A surface that mixes charges with small hydrophobic patches poses an awkward chemical problem: a binder has to cover the nonpolar parts without stranding the charged ones away from water. The site considered here, on a transposase family protein from Methanomicrobiales, is of this kind, and the binder is a nanobody. Every structure and binding effect described below is computed, and none has been measured.

Target sequence: MRPVKVPPMLQTLVQVGLSAVEGREFSMLDSCPHCGGEVSGYDRKVRKFVTLIEGGSARDIHVVVRRFRCSRCGAIVPARAPFYPGTRMGSPVVDLCIVLSRSLTPGKTVALMRALGIAVDRGTVRNLRARDSGEIPTTEMFGTVLPQSMVSLLLAAFRNL

Starting nanobody: QVQLQESGGGLVQPGGSLRLSCAASGTDLGLHFTGWYRQAPGKERELVASISRAGIITYAESVEGRFTISRDNVKNTLYLQMNSLKPEDTAMYYCRDFNTDSWGQGTQVTVSS

Predicted complex (target, then binder):
């Protein structure tokens, strides 16, 4: 099996862009998604966004998601945040797994993500691949097809530099 | 193995101040996402403050403006400065390292006249 290689510039952009997410708080919610009722602040949860590989070591990147209570139905609901229901990674990372797995085996998907500096196991890729993801918009960056959600995240990180 | 040890709790009057410390071993708090939780009797454990590796800080609304999280990377210690303490701040306070999923044993803070 050939070693998987990615352009060094892309690897750097992905690492810097994903690292820049750490500690970001997601706090936007207009109304209860279940019933449309008014919401008020309830608490904050720390969630893992991605596991990065840095110098041979794994490092988890976390974000903060505010939760709200609906005054009408009593539900506790999270802010609008880059997470799909039932997943344990940020939605741009999930999108990347799905997009790459369209043309690659789970093992090759893992290898390519690892070359980008993202740790994910084969079982996770297999499970995400089985989800009905619908349409995931893509673009090309440095010869690699990426989900637009990832590209947008990377561009936002560098605008803040 | 990771160990987190809290200290600095105690009994204090309303309006008083306390400084909590969390000394770490077996981990490097300066490279990690860390924070303070508290649990009052009959309530769920809640996030009070957190600080990212890069120094991005979040507070619970109930403590914002009164509490300050900080860390000393040389001493490998996380701090929570608590000012203008209120009776509703009475709780067991816990240090957490999110990267290792580690908790300390807790330190009691009691605010009463």
């Amino acid at each position: 099996m050939r070693p998987v290689k990615v352009p060094p510039m892309l690897q750097t952009l992905v690492q810097v862009g994903l690292s820049a997410v750490e500690g970001r708080e997601f706090s936007m919610l207009d109304s209860c998604p279940h019933c449309g009722g008014e919401v008020s602040g309830y608490d904050r949860k720390v969630r893992k966004f991605v596991t990065l590989i840095e110098g041979g070591s794994a490092r988890d990147i976390h974000v903060v998601v505010r939760r709200f209570r609906c005054s009408r139905c009593g539900a506790i609901v999270p802010a609008r945040a880059p997470f799909y229901p039932g997943t344990r990674m940020g939605s741009p990372v999930v999108d990347l797994c799905i997009v790459l797995s369209r043309s690659l085996t789970p093992g090759k998907t893992v290898a390519l993500m690892r070359a980008l500096g993202i740790a994910v196991d084969r079982g996770t890729v297999r499970n995400l691949r089985a989800r009905d993801s619908g349409e995931i918009p893509t673009t090309e960056m440095f010869g690699t097809v990426l989900p637009q959600s990832m590209v947008s995240l990377l561009l936002a990180a560098f605008r803040n530099l | 193995q990771v160990q987190l040890q809290e200290s600095g709790g105690g009994l204090v009057q309303p309006g008083g101040s306390l400084r909590l410390s969390c000394a770490a071993s077996g981990t490097d708090l300066g490279l990690h996402f860390t924070g303070w939780y508290r649990q009052a009797p009959g309530k769920e454990r809640e996030l009070v403050a957190s600080i990212s590796r890069a120094g991005i800080i979040t507070y619970a609304e109930s403590v914002e403006g009164r509490f300050t999280i900080s860390r000393d990377n040389v001493k490998n210690t996380l701090y929570l400065q608590m000012n203008s303490l209120k009776p509703e701040d009475t709780a067991m306070y816990y240090c957490r390292d999110f990267n290792t999923d580690s908790w300390g044993q807790g330190t009691q803070v009691t605010v009463s006249s």

Residues are numbered sequentially along each chain, without an antibody numbering scheme. On the target, a loop from Glu22 to Glu25 adjoins strands that carry Val46, His62 and Val64 among charged residues such as Arg44, Glu54, Arg59, Asp60 and Arg66. The nanobody meets this surface with its three binding loops, CDR1 to CDR3, and with framework Glu61, which forms a salt bridge to target Arg66. Each variant is built on the best design so far, the incumbent, and compared with it.

In the F98A variant, the binder's predicted hold on the target is much weaker. Phe98, in CDR3, lies against target Val46 and His62, and with alanine there the model finds no reliable binding arrangement. A methyl group probably cannot cover the patch that the ring did. The starting design remains the incumbent.

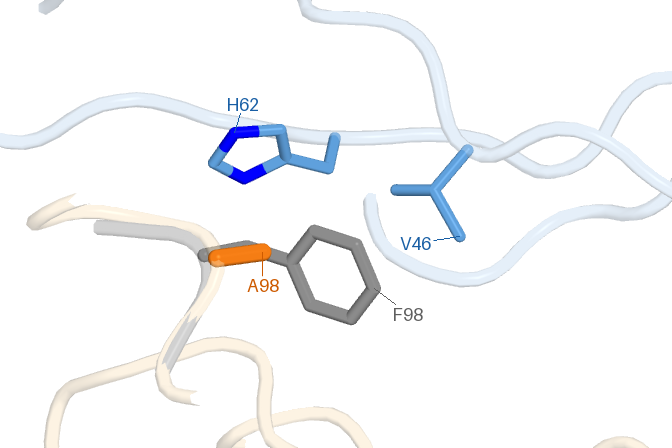
F98A beside target Val46 and His62, with the variant overlaid on the earlier design's pose, the old side chain gray, the new one orange and target residues blue. Dashes in these pictures mark polar contacts in a single prediction; only those that persist from model to model count as bonds in the text.

Model output for S52I+T58K shows severely impaired binding. In CDR2, Ser52 rests on target Glu22 and Thr58 on target Val64, but the variant cannot be placed with confidence. Isoleucine may crowd the target's loop, or lysine may bring an unwelcome charge to a nonpolar contact. The two effects cannot be separated, and neither change is kept.

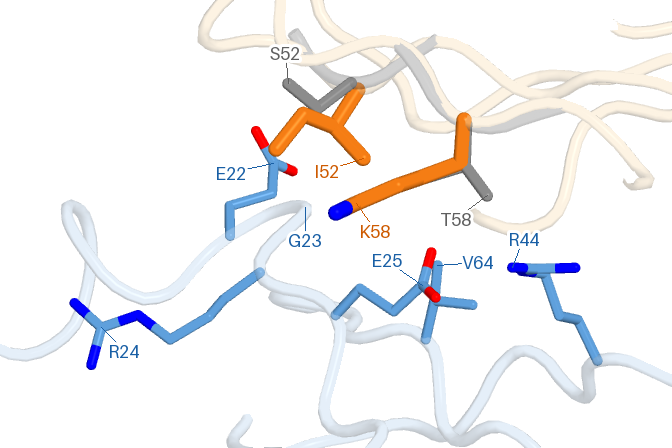
S52I+T58K overlaid on the earlier design's pose, with target Glu22 to Glu25, Arg44 and Val64.

Variant F33N+Y59F+F98D is predicted to be strongly affinity-lowering and is discarded. Phe33, in CDR1, covers target Glu22, Gly23, Val46 and His62, sharing the last two with Phe98, while the binder's Tyr59 only grazes target Arg44. No dependable pose emerges. Trading two rings for short polar groups plausibly ruins the packing, though no single change can be blamed.

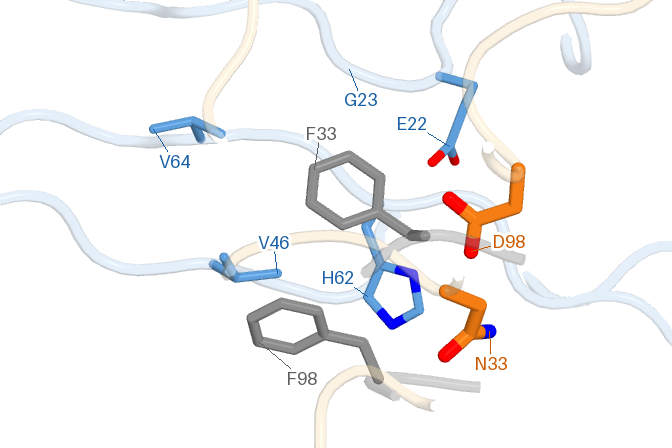
F33N and F98D with target Glu22, Gly23, Val46, His62 and Val64.

Consider N99R. Relative to the incumbent, predicted affinity is sharply lowered. Asn99, in CDR3, hydrogen-bonds to the backbone of target Asp60, and the arginine variant has no convincing docked structure. Arginine near an aspartate may look attractive, but the existing bond is to the main chain, and target Arg59 is next door. Excess length or charge repulsion could be responsible. Asn99 stays.

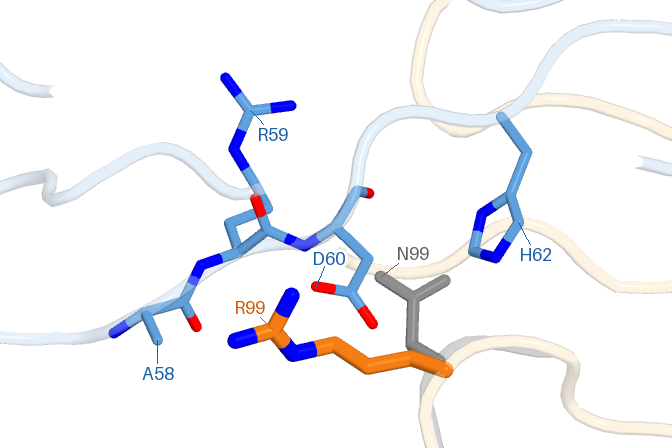
N99R overlaid on the earlier design's pose, with target Ala58, Arg59, Asp60 and His62.

S52A greatly strengthens predicted binding and becomes the incumbent. Ala52 sits against target Glu22 just as serine did, so the contacts alone do not explain the gain. One possibility is that the serine hydroxyl gives up water without finding a good partner, a cost that a methyl group avoids.

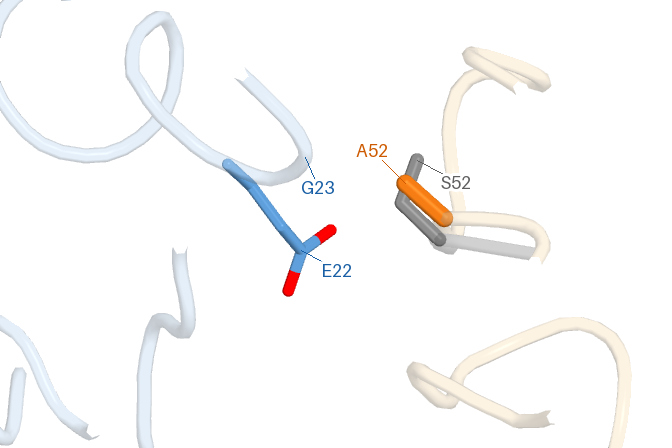
S52A with target Glu22 and Gly23.

D28T+F33L+N99Q makes predicted binding stronger, and all three changes are carried forward. Position 28, in CDR1, has no consistent contact before or after. Leu33 keeps only target Glu22 of the residues that phenylalanine covered. Gln99, one methylene longer than asparagine, hydrogen-bonds to the backbones of both target Ala58 and Asp60 and leans on target Arg59, against which the binder's Arg53 also settles again. The longer reach of a neutral amide is an appealing explanation, but this variant does not isolate it.

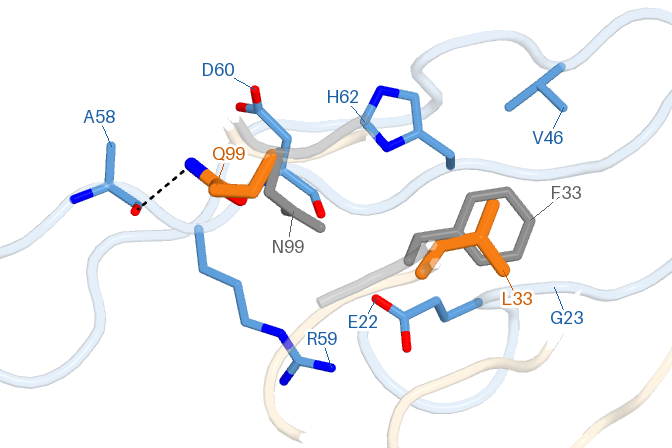
F33L and N99Q with target Glu22, Gly23, Val46, Ala58 to Asp60 and His62.

In the H32F+Y59H variant, the modelled hold on the target is far weaker, so the incumbent stands. His32 in CDR1 only brushes target Glu22, and Tyr59 in CDR2 only brushes target Arg44, yet the variant has no trustworthy pose. Such light contacts do not account for the loss; either residue might help to shape the binder itself.

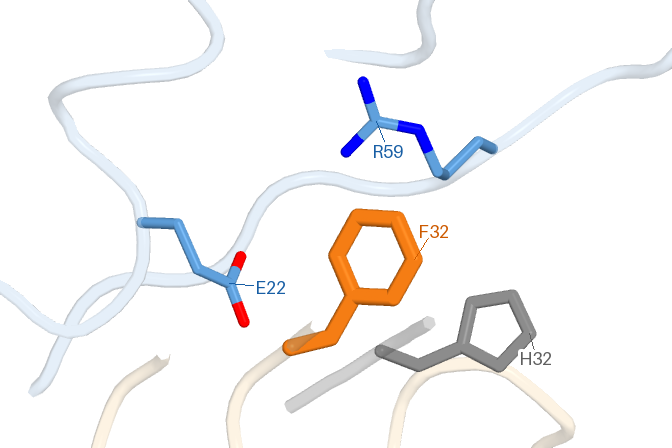
H32F with target Glu22 and Arg59.

Model output for A54S indicates essentially unaltered binding. This CDR2 position hardly reaches target Glu22 as either alanine or serine, so the hydroxyl probably has little to do. A backbone hydrogen bond from the binder's Leu33 to that glutamate appears without a clear benefit. The variant is not adopted.

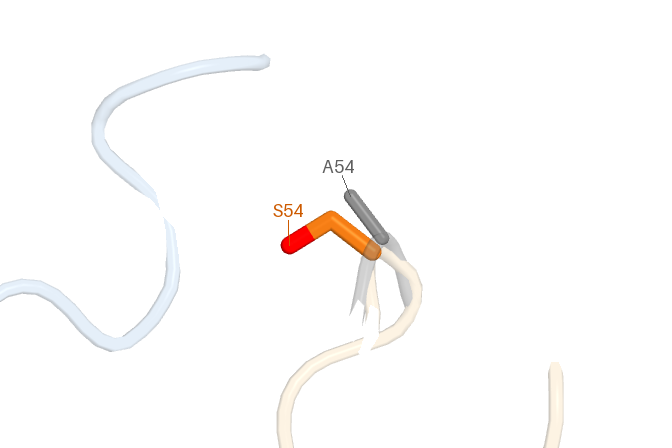
A54S, with no target residue close enough to be drawn.

Variant A54S+T58V is computed to be affinity-enhancing and takes over as the incumbent. Ser54 still scarcely meets target Glu22. In the preceding incumbent, Thr58 merely skims target Gly23, Glu25, Arg44 and Val64, whereas Val58 packs against Glu25 and Val64. Since A54S alone made no clear difference, T58V is the likely source of the gain. Valine has threonine's shape with a methyl in place of the hydroxyl, which should suit a neighboring valine and the carbon portion of a glutamate.

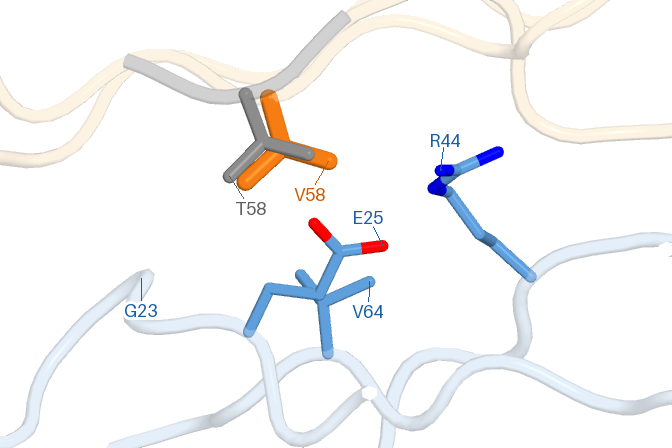
T58V with target Gly23, Glu25, Arg44 and Val64.

Consider S50T+R53K. Predicted affinity is neither clearly raised nor lowered, and the incumbent is retained. In CDR2, Thr50 adds a glancing contact with target Val46 to the one serine had with Val64. Arg53 makes a backbone hydrogen bond to target Glu22 and a salt bridge to target Glu54, and lies against target Arg59 despite their like charges. Lys53 keeps the backbone bond and stays near Arg59, but loses the bridge and the packing. Those two interactions therefore seem dispensable with lysine, unless Thr50 compensates.

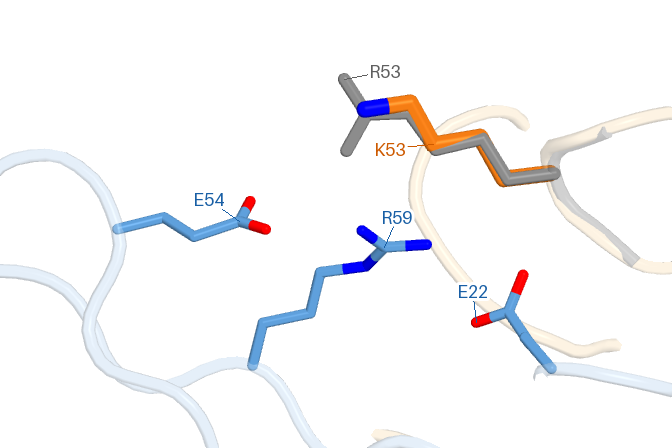
R53K with target Glu22, Glu54 and Arg59.

R53Y greatly weakens predicted binding and is rejected. Tyr53 preserves the backbone bond to target Glu22 and the packing against target Arg59, and removes the repulsion, but cannot form the salt bridge to target Glu54. Because the lysine variant also lacked that bridge, the loss more likely reflects the missing positive charge near two glutamates, or the poor fit of a rigid ring.

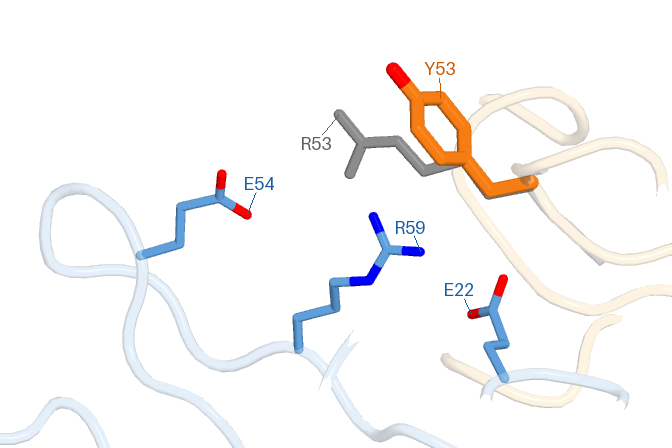
R53Y with target Glu22, Glu54 and Arg59.

R53G+V58S makes predicted binding weaker and is not kept. Gly53 retains only the backbone bond to target Glu22. Ser58 still touches target Val64 and exchanges packing on Glu25 for a hydrogen bond. Elsewhere, the binder's Leu31 gains a backbone bond to target Arg59, Leu33 reaches target Val46, and Ile56 meets target Gly23. These additions apparently fail to repay the lost charge, the lost nonpolar surface, or both.

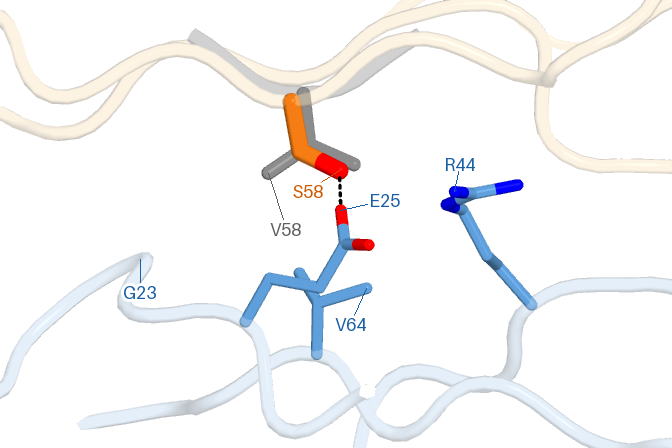
V58S with target Gly23, Glu25, Arg44 and Val64.

In the F98G variant, the expected hold on the target is much weaker, and Phe98 stays. Glycine removes the whole side chain that covered target Val46 and His62, and the model cannot settle on a complex. This echoes F98A and suggests that the improvements elsewhere have not made the ring expendable.

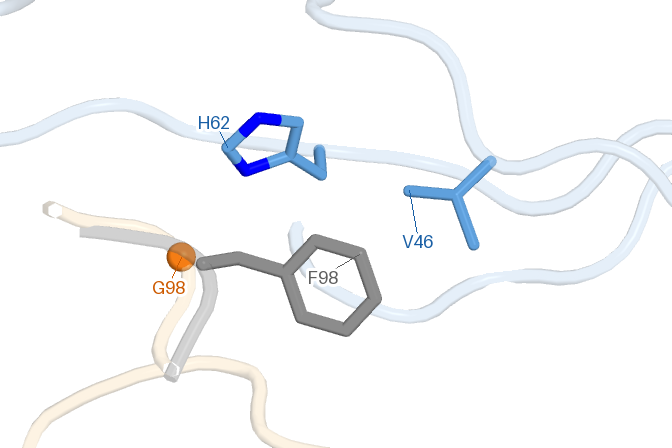
F98G with target Val46 and His62.

Model output for R53I+V58A+F98L points to badly impaired binding, leaving the incumbent in place. The variant removes the charge paired with target Glu54, trims the side chain against target Glu25 and Val64, and replaces the ring on target Val46 and His62. With no credible pose and three contacts disturbed together, it cannot tell us whether leucine alone would serve at position 98.

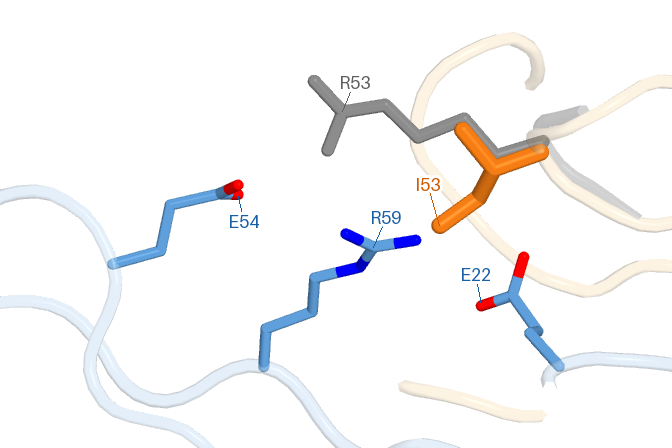
R53I overlaid on the earlier design's pose, with target Glu22, Glu54 and Arg59.

Variant A52H is predicted to be strongly affinity-lowering and is set aside. Ala52 fits against target Glu22, while the histidine variant yields no secure placement. Taken with the results for serine and the isoleucine-containing variant, this suggests a tight space beside the target's loop, with no room for a ring.

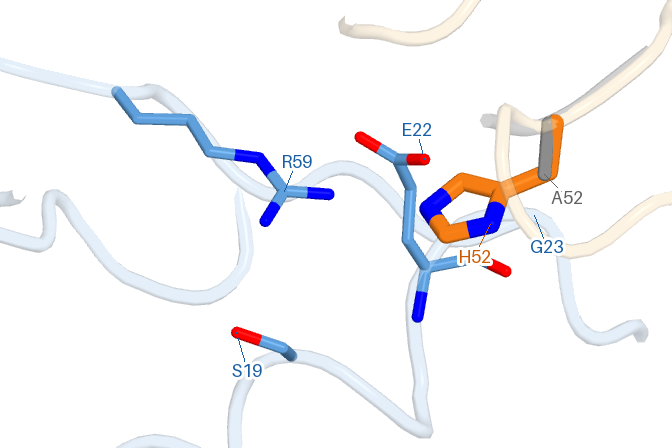
A52H overlaid on the earlier design's pose, with target Ser19, Glu22, Gly23 and Arg59.

Consider L33G+S50G. Computed affinity falls far below the incumbent's, and both changes are dropped. In the incumbent, Leu33 contacts target Glu22 and His62, and Ser50 lightly touches target Val64. The variant's pose is uncertain. Two glycines could leave a gap at the interface and loosen the binder's backbone, but their separate contributions are unknown.

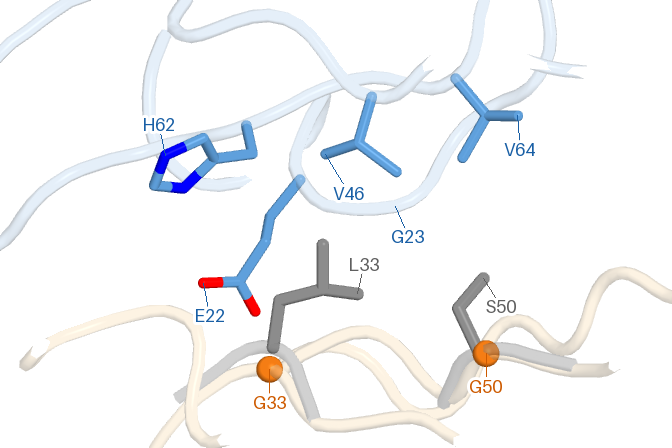
L33G+S50G with target Glu22, Gly23, Val46, His62 and Val64.

V58I leaves predicted binding about unchanged, so valine is retained. Ile58 packs against the same target residues, Glu25 and Val64, while the backbone hydrogen bond that the binder's Tyr59 makes to target Arg44 in the incumbent disappears. The extra carbon seems to be accommodated without any net gain.

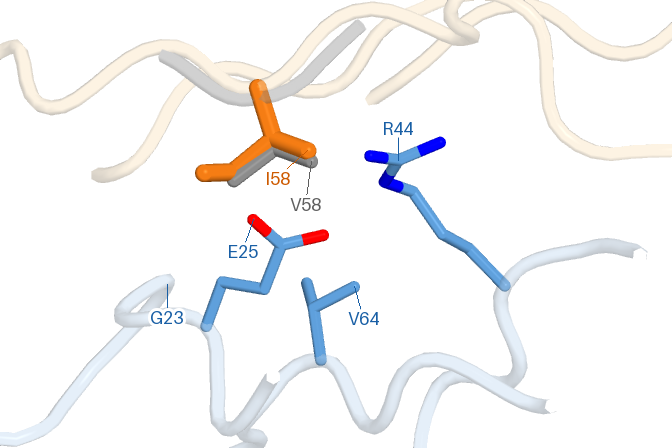
V58I with target Gly23, Glu25, Arg44 and Val64.

The best design overall is thus the starting nanobody with D28T+F33L+S52A+A54S+T58V+N99Q. It is predicted to bind much better than the start, and its interface is modelled with confidence.

Final nanobody: QVQLQESGGGLVQPGGSLRLSCAASGTTLGLHLTGWYRQAPGKERELVASIARSGIIVYAESVEGRFTISRDNVKNTLYLQMNSLKPEDTAMYYCRDFQTDSWGQGTQVTVSS

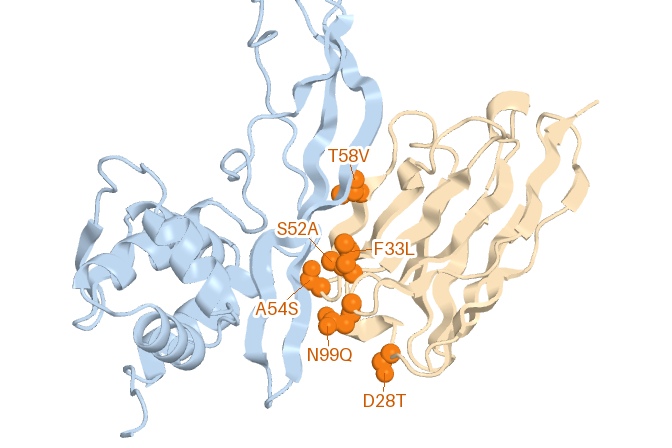
The whole final complex, with the target pale blue, the binder pale orange and the side chains that differ from the start as orange spheres.

For this target, the predictions favor closely fitted nonpolar side chains with a few well-placed polar ones. Target Val46 and His62 are best covered by a large hydrophobic group, here the binder's Phe98, with Leu33 spanning target His62 and Glu22 and framework Leu47 also lying on Val46. Beside target Glu22, position 52 favors a side chain as small as alanine. Against target Glu25 and Val64, position 58 favors valine or isoleucine.

Among the polar contacts, the predictions favor a flexible, positively charged residue at position 53, near target Glu22 and Glu54, and a neutral amide at position 99 for the backbone of target Ala58 and Asp60, with glutamine in the best design. The binder's Glu61 pairs with target Arg66 and the backbone of its Tyr59 bonds to target Arg44, although the value of neither interaction is tested in isolation. The predictions argue against shrinking Phe98, putting bulk at 52, tyrosine at 53 or arginine at 99, and, less directly, against stripping the hydrophobic side chain from 33 or making 58 polar.